Designing a nanobody against protease synthase and sporulation negative regulatory protein pai 1

The target is protease synthase and sporulation negative regulatory protein pai 1, from Companilactobacillus.

Target sequence: MENIIECKVSDVKELSEMSIKTFSETFAKDNTEKNMKEFLDGSYNVSALERELKDENSKFYFLIHDGDKAGYLKINLESNLVDLENILEIERIYLLKDYQNHGLGKSLMNYAQNMALDLHKDGICLGVWENNFKAQRFYARQGFKKVGAHDFNLGDSRQTDYTLLKKFAK

Starting nanobody, numbered sequentially like the target: QVQLQESGGGLVQAGGSLRLSCAASGTNISNAELGWYRQAPGKEREFVATITPKGRTNYADSVKGRFTISRDNAKNTVYLQMNSLKPEDTAVYYCAVKFTGHFPPYYWGQGTQVTVSS

Backbone model:
Amino acid sequence: MENIIECKVSDVKELSEMSIKTFSETFAKDNTEKNMKEFLDGSYNVSALERELKDENSKFYFLIHDGDKAGYLKINLESNLVDLENILEIERIYLLKDYQNHGLGKSLMNYAQNMALDLHKDGICLGVWENNFKAQRFYARQGFKKVGAHDFNLGDSRQTDYTLLKKFAK
Amino acid sequence: QVQLQESGGGLVQAGGSLRLSCAASGTNISNAELGWYRQAPGKEREFVATITPKGRTNYADSVKGRFTISRDNAKNTVYLQMNSLKPEDTAVYYCAVKFTGHFPPYYWGQGTQVTVSS
């Protein structure tokens, strides 16, 4: 049985633990321990996540699968990734490794897309690392298209994220 | 090489005002979320204010109505206007630049001291 529930500020410790674990499972093999620790300590500590939970533009959700928290979703009601207005952003969409390949990623994606439609958004967007080919194929199947790219530095490493957009029919 | 240089700190009487600036070099901040944080002696660094590329702002409750964050993308600079200063605002103030994406690094400045006397 699966269910998607909104995170409240009272959930912040559990959200921090989930955020750290899912991010580490996804990126630790491609990054130094130093870079991982600096990012996680700065961005996924309880205080930082509490600020995000209190931000009216940010919403967080847990995915519950058979009574276990299996992953989470962060959306932004307005996005900075695109120059368009009225676009919902999926900022974070992650599953714990043990819950991957069970169709749960599509469940979170459908939830976010239905929310965007219910809020009368013109579309939905996200960023994806250029070398995350599995995620890129998943987003392409969901109807997202690449509309941009930007570079950033992670420690000494120059990296590129693609900006993907799915516009809804009017 | 990304560098952030804060300026505008100093000593000011309670009730006074200061304007902090943070100039970025080695990167373009137009697509970044910009922020100000502060750290008083013996305390953890705390959030003060943020501004998104599209101009949406967010403030700590302790500074709402007194502080204003702004950005000038043409000058690659973020500002913090601090009015009605209180001794509790005494801290080292740091600017921060956070890029968008699924692995966004924060870049931090060196800090500038603000001291508010009674």

All structures and binding effects described here are predicted by computation, and none has been measured.

1. What does F99Y, which adds a hydroxyl to a ring in the binder's CDR3, do? Result: The variant scores level with the starting design, which is kept. Neither ring makes steady contact with the target, so the hydroxyl seems to have nothing to act on.

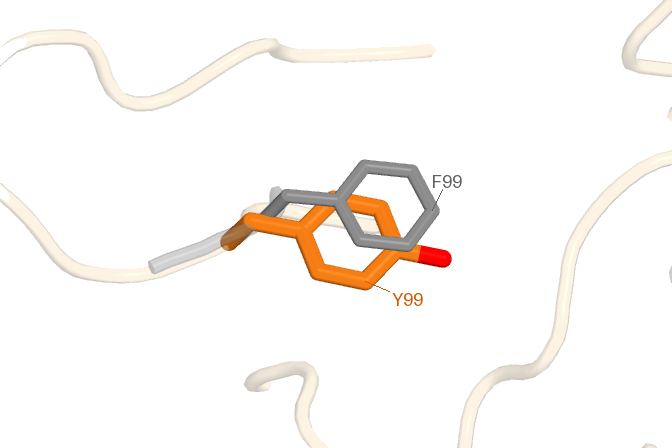
F99Y, with no target residue near enough to draw; close-ups show the old side chain gray, the new one orange and target residues blue. In every panel, a dashed line is a polar contact in that particular model; only those that persist from model to model count as bonds in the text.

2. How does P53R/N58M in CDR2 fare? Result: It scores far above the start and becomes the best design so far. P53 only rested against target N80, whereas R53 hydrogen-bonds to that residue's backbone and forms a salt bridge with target D83. M58 lies against target D55, which N58 only grazed, and binder K54 gains contact with D83. A long, positive side chain plausibly suits this acidic loop, though the two mutations are not separated here.

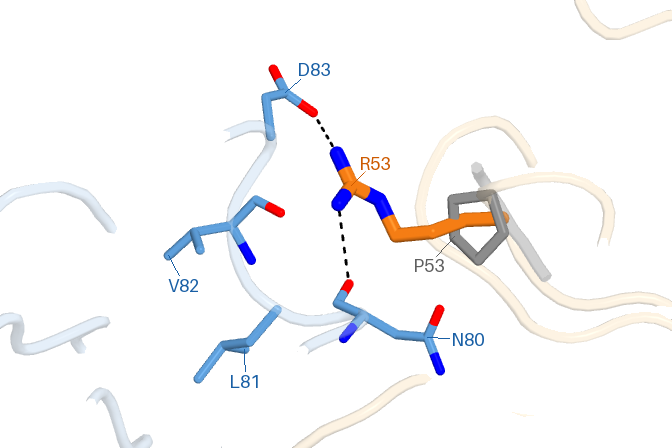
P53R beside target N80, L81, V82 and D83.

3. What happens when K54A trims the neighboring lysine to a methyl group? Result: The variant falls far below the best design so far. K54 donates hydrogen bonds to the backbone of target S79, V82 and L84. Alanine makes no steady contact, and binder R53 also loses its salt bridge. The lysine's amino group probably anchors CDR2 among the loop's carbonyl oxygens.

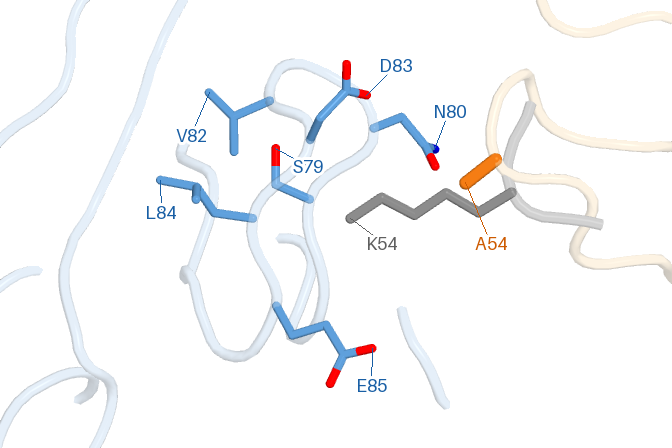
K54A near target S79, V82, D83 and L84.

4. And with a large aromatic residue there, K54Y? Result: This also scores far below the best design so far. Y54 leans on target E78 and makes none of the lysine's hydrogen bonds, while binder R53 loses its bonds to N80 and D83. With both a small and a large replacement losing, the site appears to favor lysine's particular reach and charge.

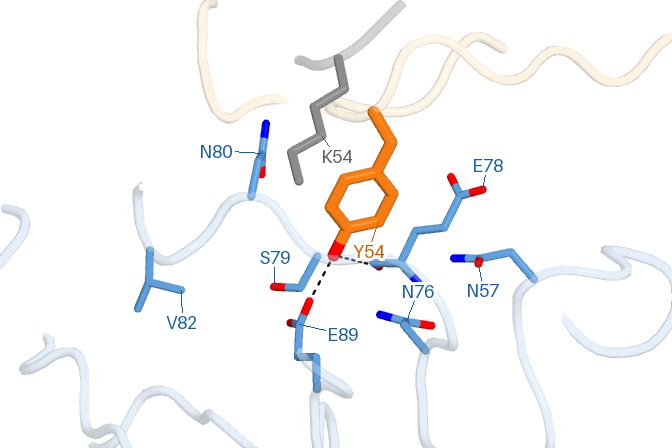
K54Y near target E78, S79, N80 and V82.

5. What comes of R53P/Y107W, restoring the CDR2 proline and enlarging a CDR3 ring? Result: The pair lands far below the best design so far. W107 keeps the tyrosine's hydrogen bond to the backbone of target N153 and adds contact with N153 and L154. P53, however, gives up the N80 hydrogen bond and the D83 salt bridge. That loss is the likelier cause, in keeping with variant 2, although tryptophan's effect is not isolated.

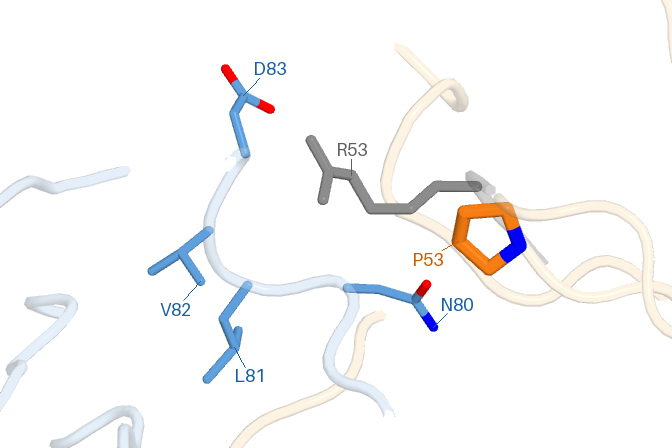
R53P beside target N80, L81, V82 and D83.

6. How does the single CDR3 mutation P105L compare? Result: It scores above the best design so far and takes its place. Proline touched target F152, whereas leucine reaches F39 on a helix and L154 on a strand. Its branched, nonpolar side chain likely fills the space between them better. Elsewhere, binder K54 gains a salt bridge with target E85, and binder K98 is no longer close to the like-charged target R92.

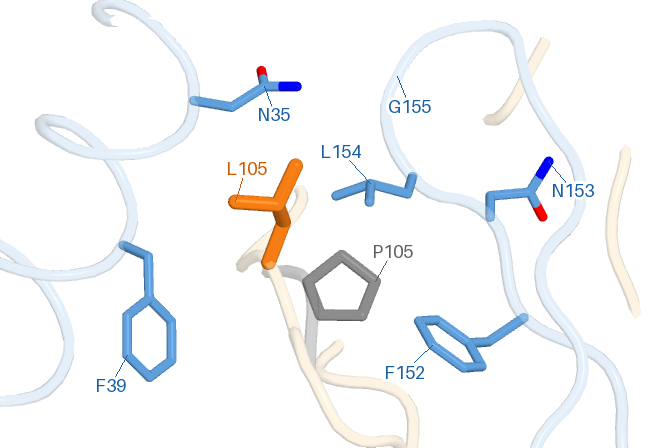
P105L among target F39, F152 and L154.

7. What does F99Y do now that L105 is in place? Result: This time it scores far below the best design so far. Binder F99 now touches target F152, and tyrosine does too, so the local contacts do not explain the drop. Farther off, the K54 salt bridge to target E85 disappears and binder K98 returns toward target R92. A mutation that is neutral in one background can be costly in another.

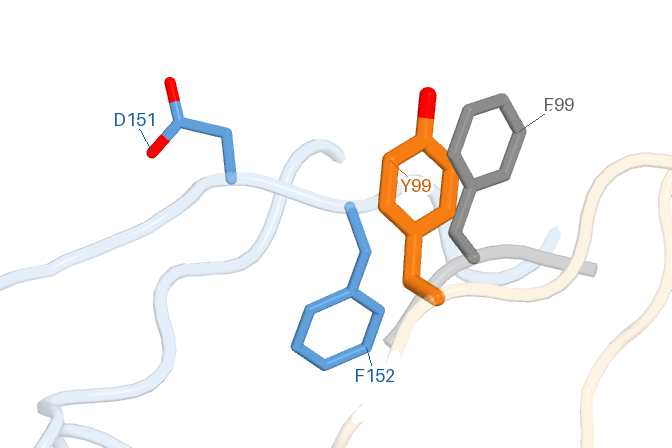
F99Y beside target D151 and F152.

8. What about removing a CDR3 hydroxyl with Y106F? Result: The variant scores on a par with the best design so far and is not adopted. F106 keeps the contact with target G42 and adds F39. The binder settles differently, gaining hydrogen bonds to target N153 and S43 but losing one to H150 and the E85 salt bridge. These changes may cancel out.

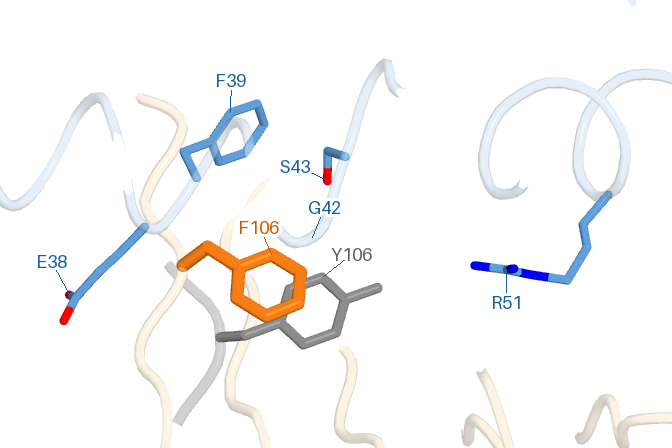
Y106F near target F39, G42 and S43.

9. How does R53H/R56V/F103Q, spanning CDR2 and CDR3, perform? Result: It scores far below the best design so far. The variant cannot be placed reliably on the target, so only the old contacts are known. R53 and R56 formed salt bridges with target D83 and D55, and F103 sat in a largely nonpolar pocket including target F23, F27, M36, F39 and L154. Losing two charges and making that ring polar could each contribute.

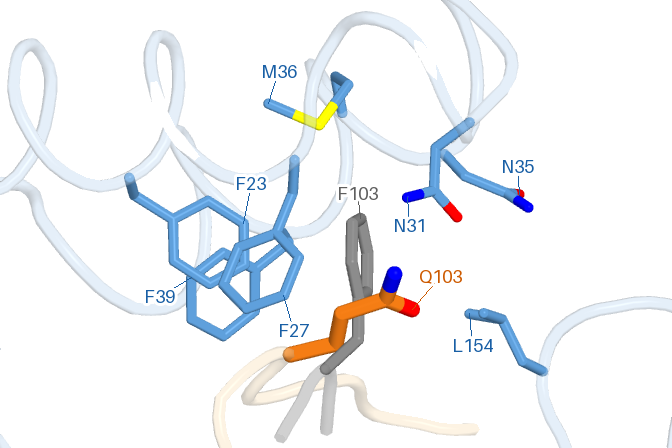
F103Q, laid onto the earlier design's pose, among target F23, F27, M36, F39 and L154.

10. What follows from two nonpolar replacements, T52L/H102M? Result: The variant ends up far below the best design so far. Again, its position on the target is uncertain. T52 in CDR2 touched target N80, while H102 in CDR3 lay against target F27, W129 and F152 and hydrogen-bonded to D161 through both backbone and side chain. Methionine cannot supply that side-chain bond, though leucine may be responsible too.

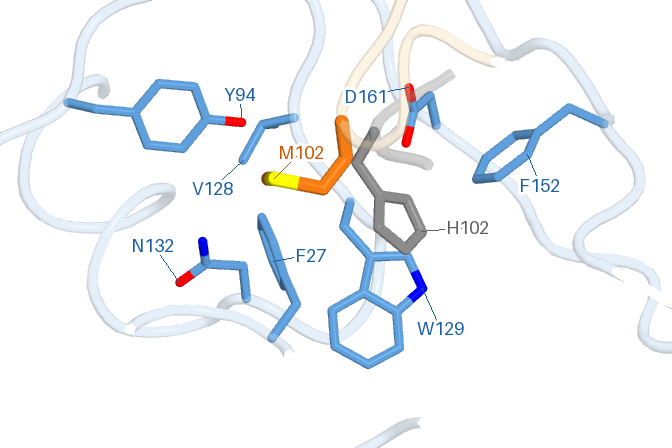
H102M near target F27, W129, F152 and D161.

11. What if G101S/F103S/Y106W redistributes bulk along CDR3? Result: It scores far below the best design so far. S101 firms up a faint contact with target F152, and W106 trades target G42 for contact and a hydrogen bond with S43. But S103 only brushes target F23 and F27, and binder P104 leaves target F39. The vacated pocket probably outweighs the additions.

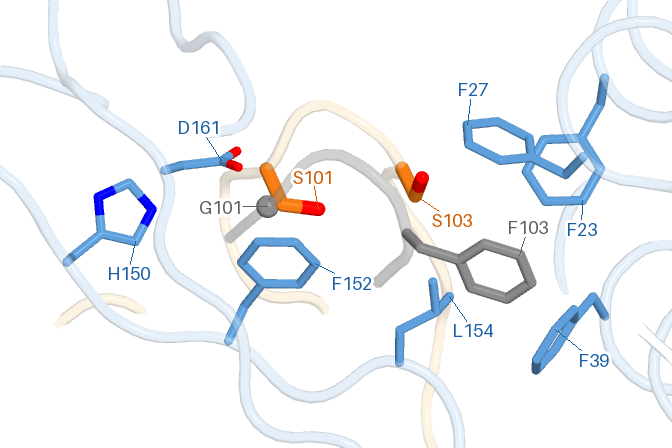
F103S and G101S near target F23, F27, F39 and F152.

12. How does N31Y/F103D fare, with a ring in CDR1 and a charge in CDR3? Result: Far below the best design so far is where it scores. Binder Y31 reaches target H150, where asparagine had no steady contact. D103 only skims target F23, Y94 and F152, and the binder repositions. A carboxylate is costly to bury among nonpolar groups. Three different replacements of F103 now point the same way, though each came with other mutations.

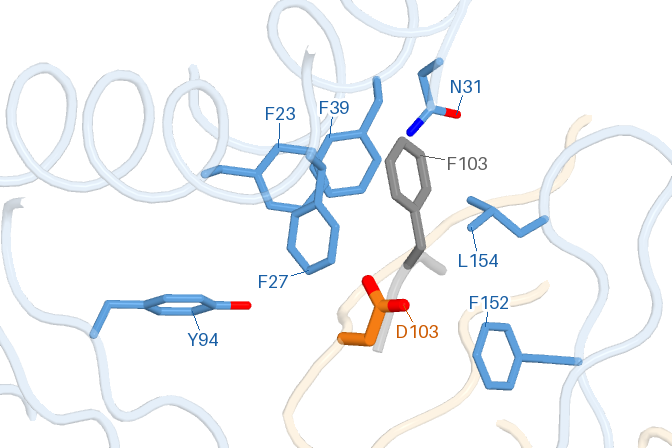
F103D near target F23, F27, Y94 and F152.

13. What is the effect of H102N/Y107R in CDR3? Result: The variant scores far below the best design so far. N102 hydrogen-bonds to target Y94 and the G127 backbone and touches V128, but it abandons both of histidine's bonds to D161. R107 loses the tyrosine's hold on target N153 and only grazes L154 and G155. The binder moves, suggesting that the new bonds do not make up for the old anchors.

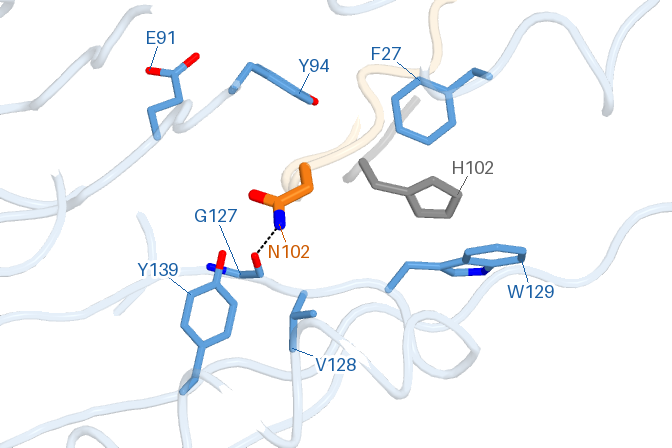
H102N near target Y94, G127, V128 and W129.

14. What happens when P104I replaces the remaining CDR3 proline? Result: It drops far below the best design so far. P104 rested against target F39, whereas the larger isoleucine makes only glancing contact with F39, S43 and Y44. Binder H102 and F103 lose contacts too. Proline's rigid ring may hold the loop in shape for its neighbors.

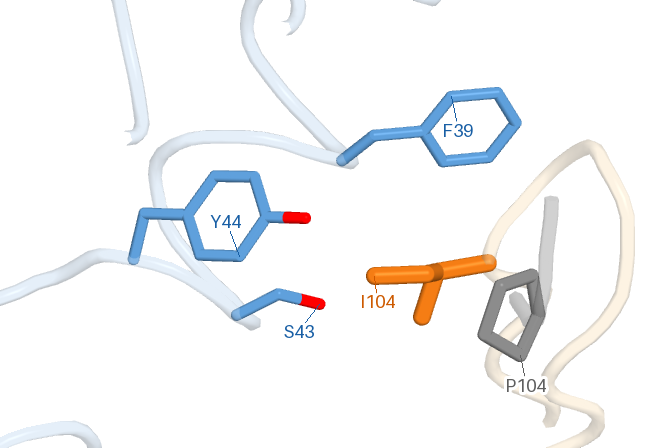
P104I beside target F39, S43 and Y44.

15. Where does R53G/L105N stand? Result: The pair scores far below the best design so far. Glycine has no side chain for target D83 and scarcely meets N80. N105 touches target F152 and hydrogen-bonds to the N153 backbone, but gives up leucine's nonpolar contacts with F39 and L154. Both positions lose interactions that arrived with earlier gains, so either could explain the fall.

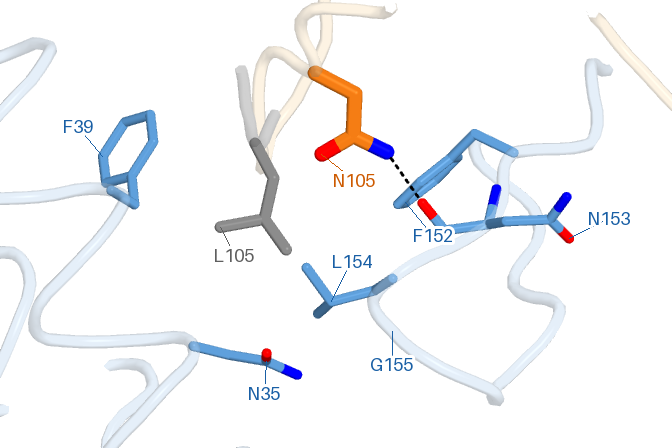
L105N near target F39, F152, N153 and L154.

16. What does P104A/L105F/Y107R do to CDR3? Result: It scores below the best design so far. A104 touches target E91 instead of F39, F105 lies against target F39, F152 and N153, and R107 bonds to the backbone of target G155 instead of N153. Meanwhile, binder F103 loses target N31, N35 and M36. The loop seems to seat less well, though no single mutation can be blamed.

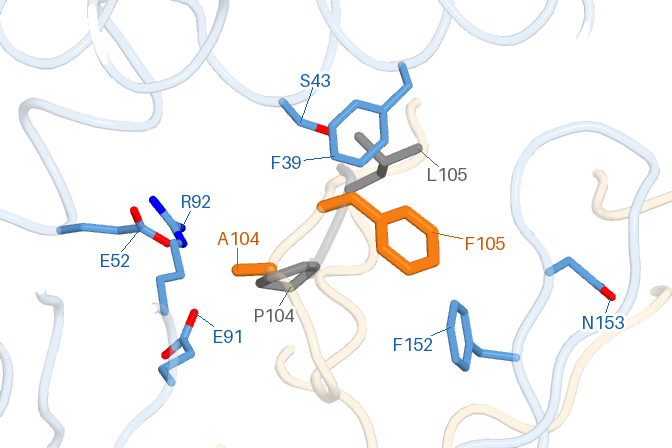
L105F and P104A, with the old binder laid onto the new pose, near target F39, E91, F152 and N153.

17. How does F99Y/H102S/Y106Q in CDR3 compare? Result: It scores above the best design so far and is carried forward. S102 keeps both hydrogen bonds to target D161, adds one to the W129 backbone and nestles against G127 and V128. Q106 moves from target G42 to F39, and Y99 stays on F152. Binder K54 loses its bonds to target L84 and E85. Keeping D161 distinguishes serine from the asparagine of variant 13 and may explain the gain, but credit belongs to the trio, especially as F99Y alone lost ground in variant 7.

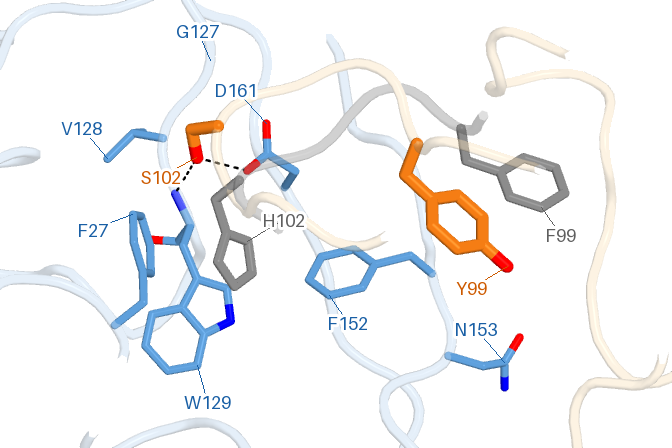
H102S and F99Y near target G127, V128, W129, F152 and D161.

The best design overall is variant 17, carrying P53R/N58M/F99Y/H102S/L105L's parent mutation P105L/Y106Q, six changes in all. It scores far above the start, and its interface is predicted with confidence.

Final sequence: QVQLQESGGGLVQAGGSLRLSCAASGTNISNAELGWYRQAPGKEREFVATITRKGRTMYADSVKGRFTISRDNAKNTVYLQMNSLKPEDTAVYYCAVKYTGSFPLQYWGQGTQVTVSS

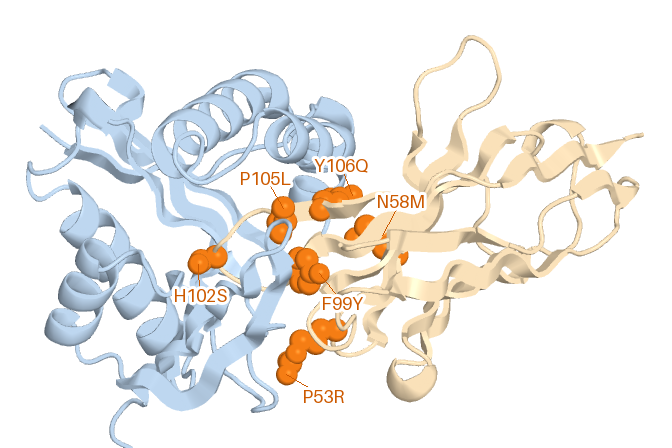
The final complex, target pale blue and binder pale orange, with side chains that differ from the start as orange spheres.

What, then, does this target want from a binder? In CDR2, the predictions favor long, positive side chains: R53 for target D83 and the N80 backbone, and K54 for the backbone of target S79 and V82. R56 and M58 meet target D55, though neither was tested alone.

In CDR3, they favor a nonpolar core of F103, P104 and L105 against target F23, F27, F39, F152 and L154. Beside it, they favor a compact polar residue at 102 that keeps the hydrogen bonds to target D161, and a tyrosine at 107 that bonds to the target's N153 backbone. Binder position 106 appears more tolerant, and the effect of tyrosine at 99 depends on its company.

The predictions argue against removing the charge at binder positions 53 or 54, putting a small, polar or charged residue at 103, or replacing P104. New contacts elsewhere did not make up for losing these anchors.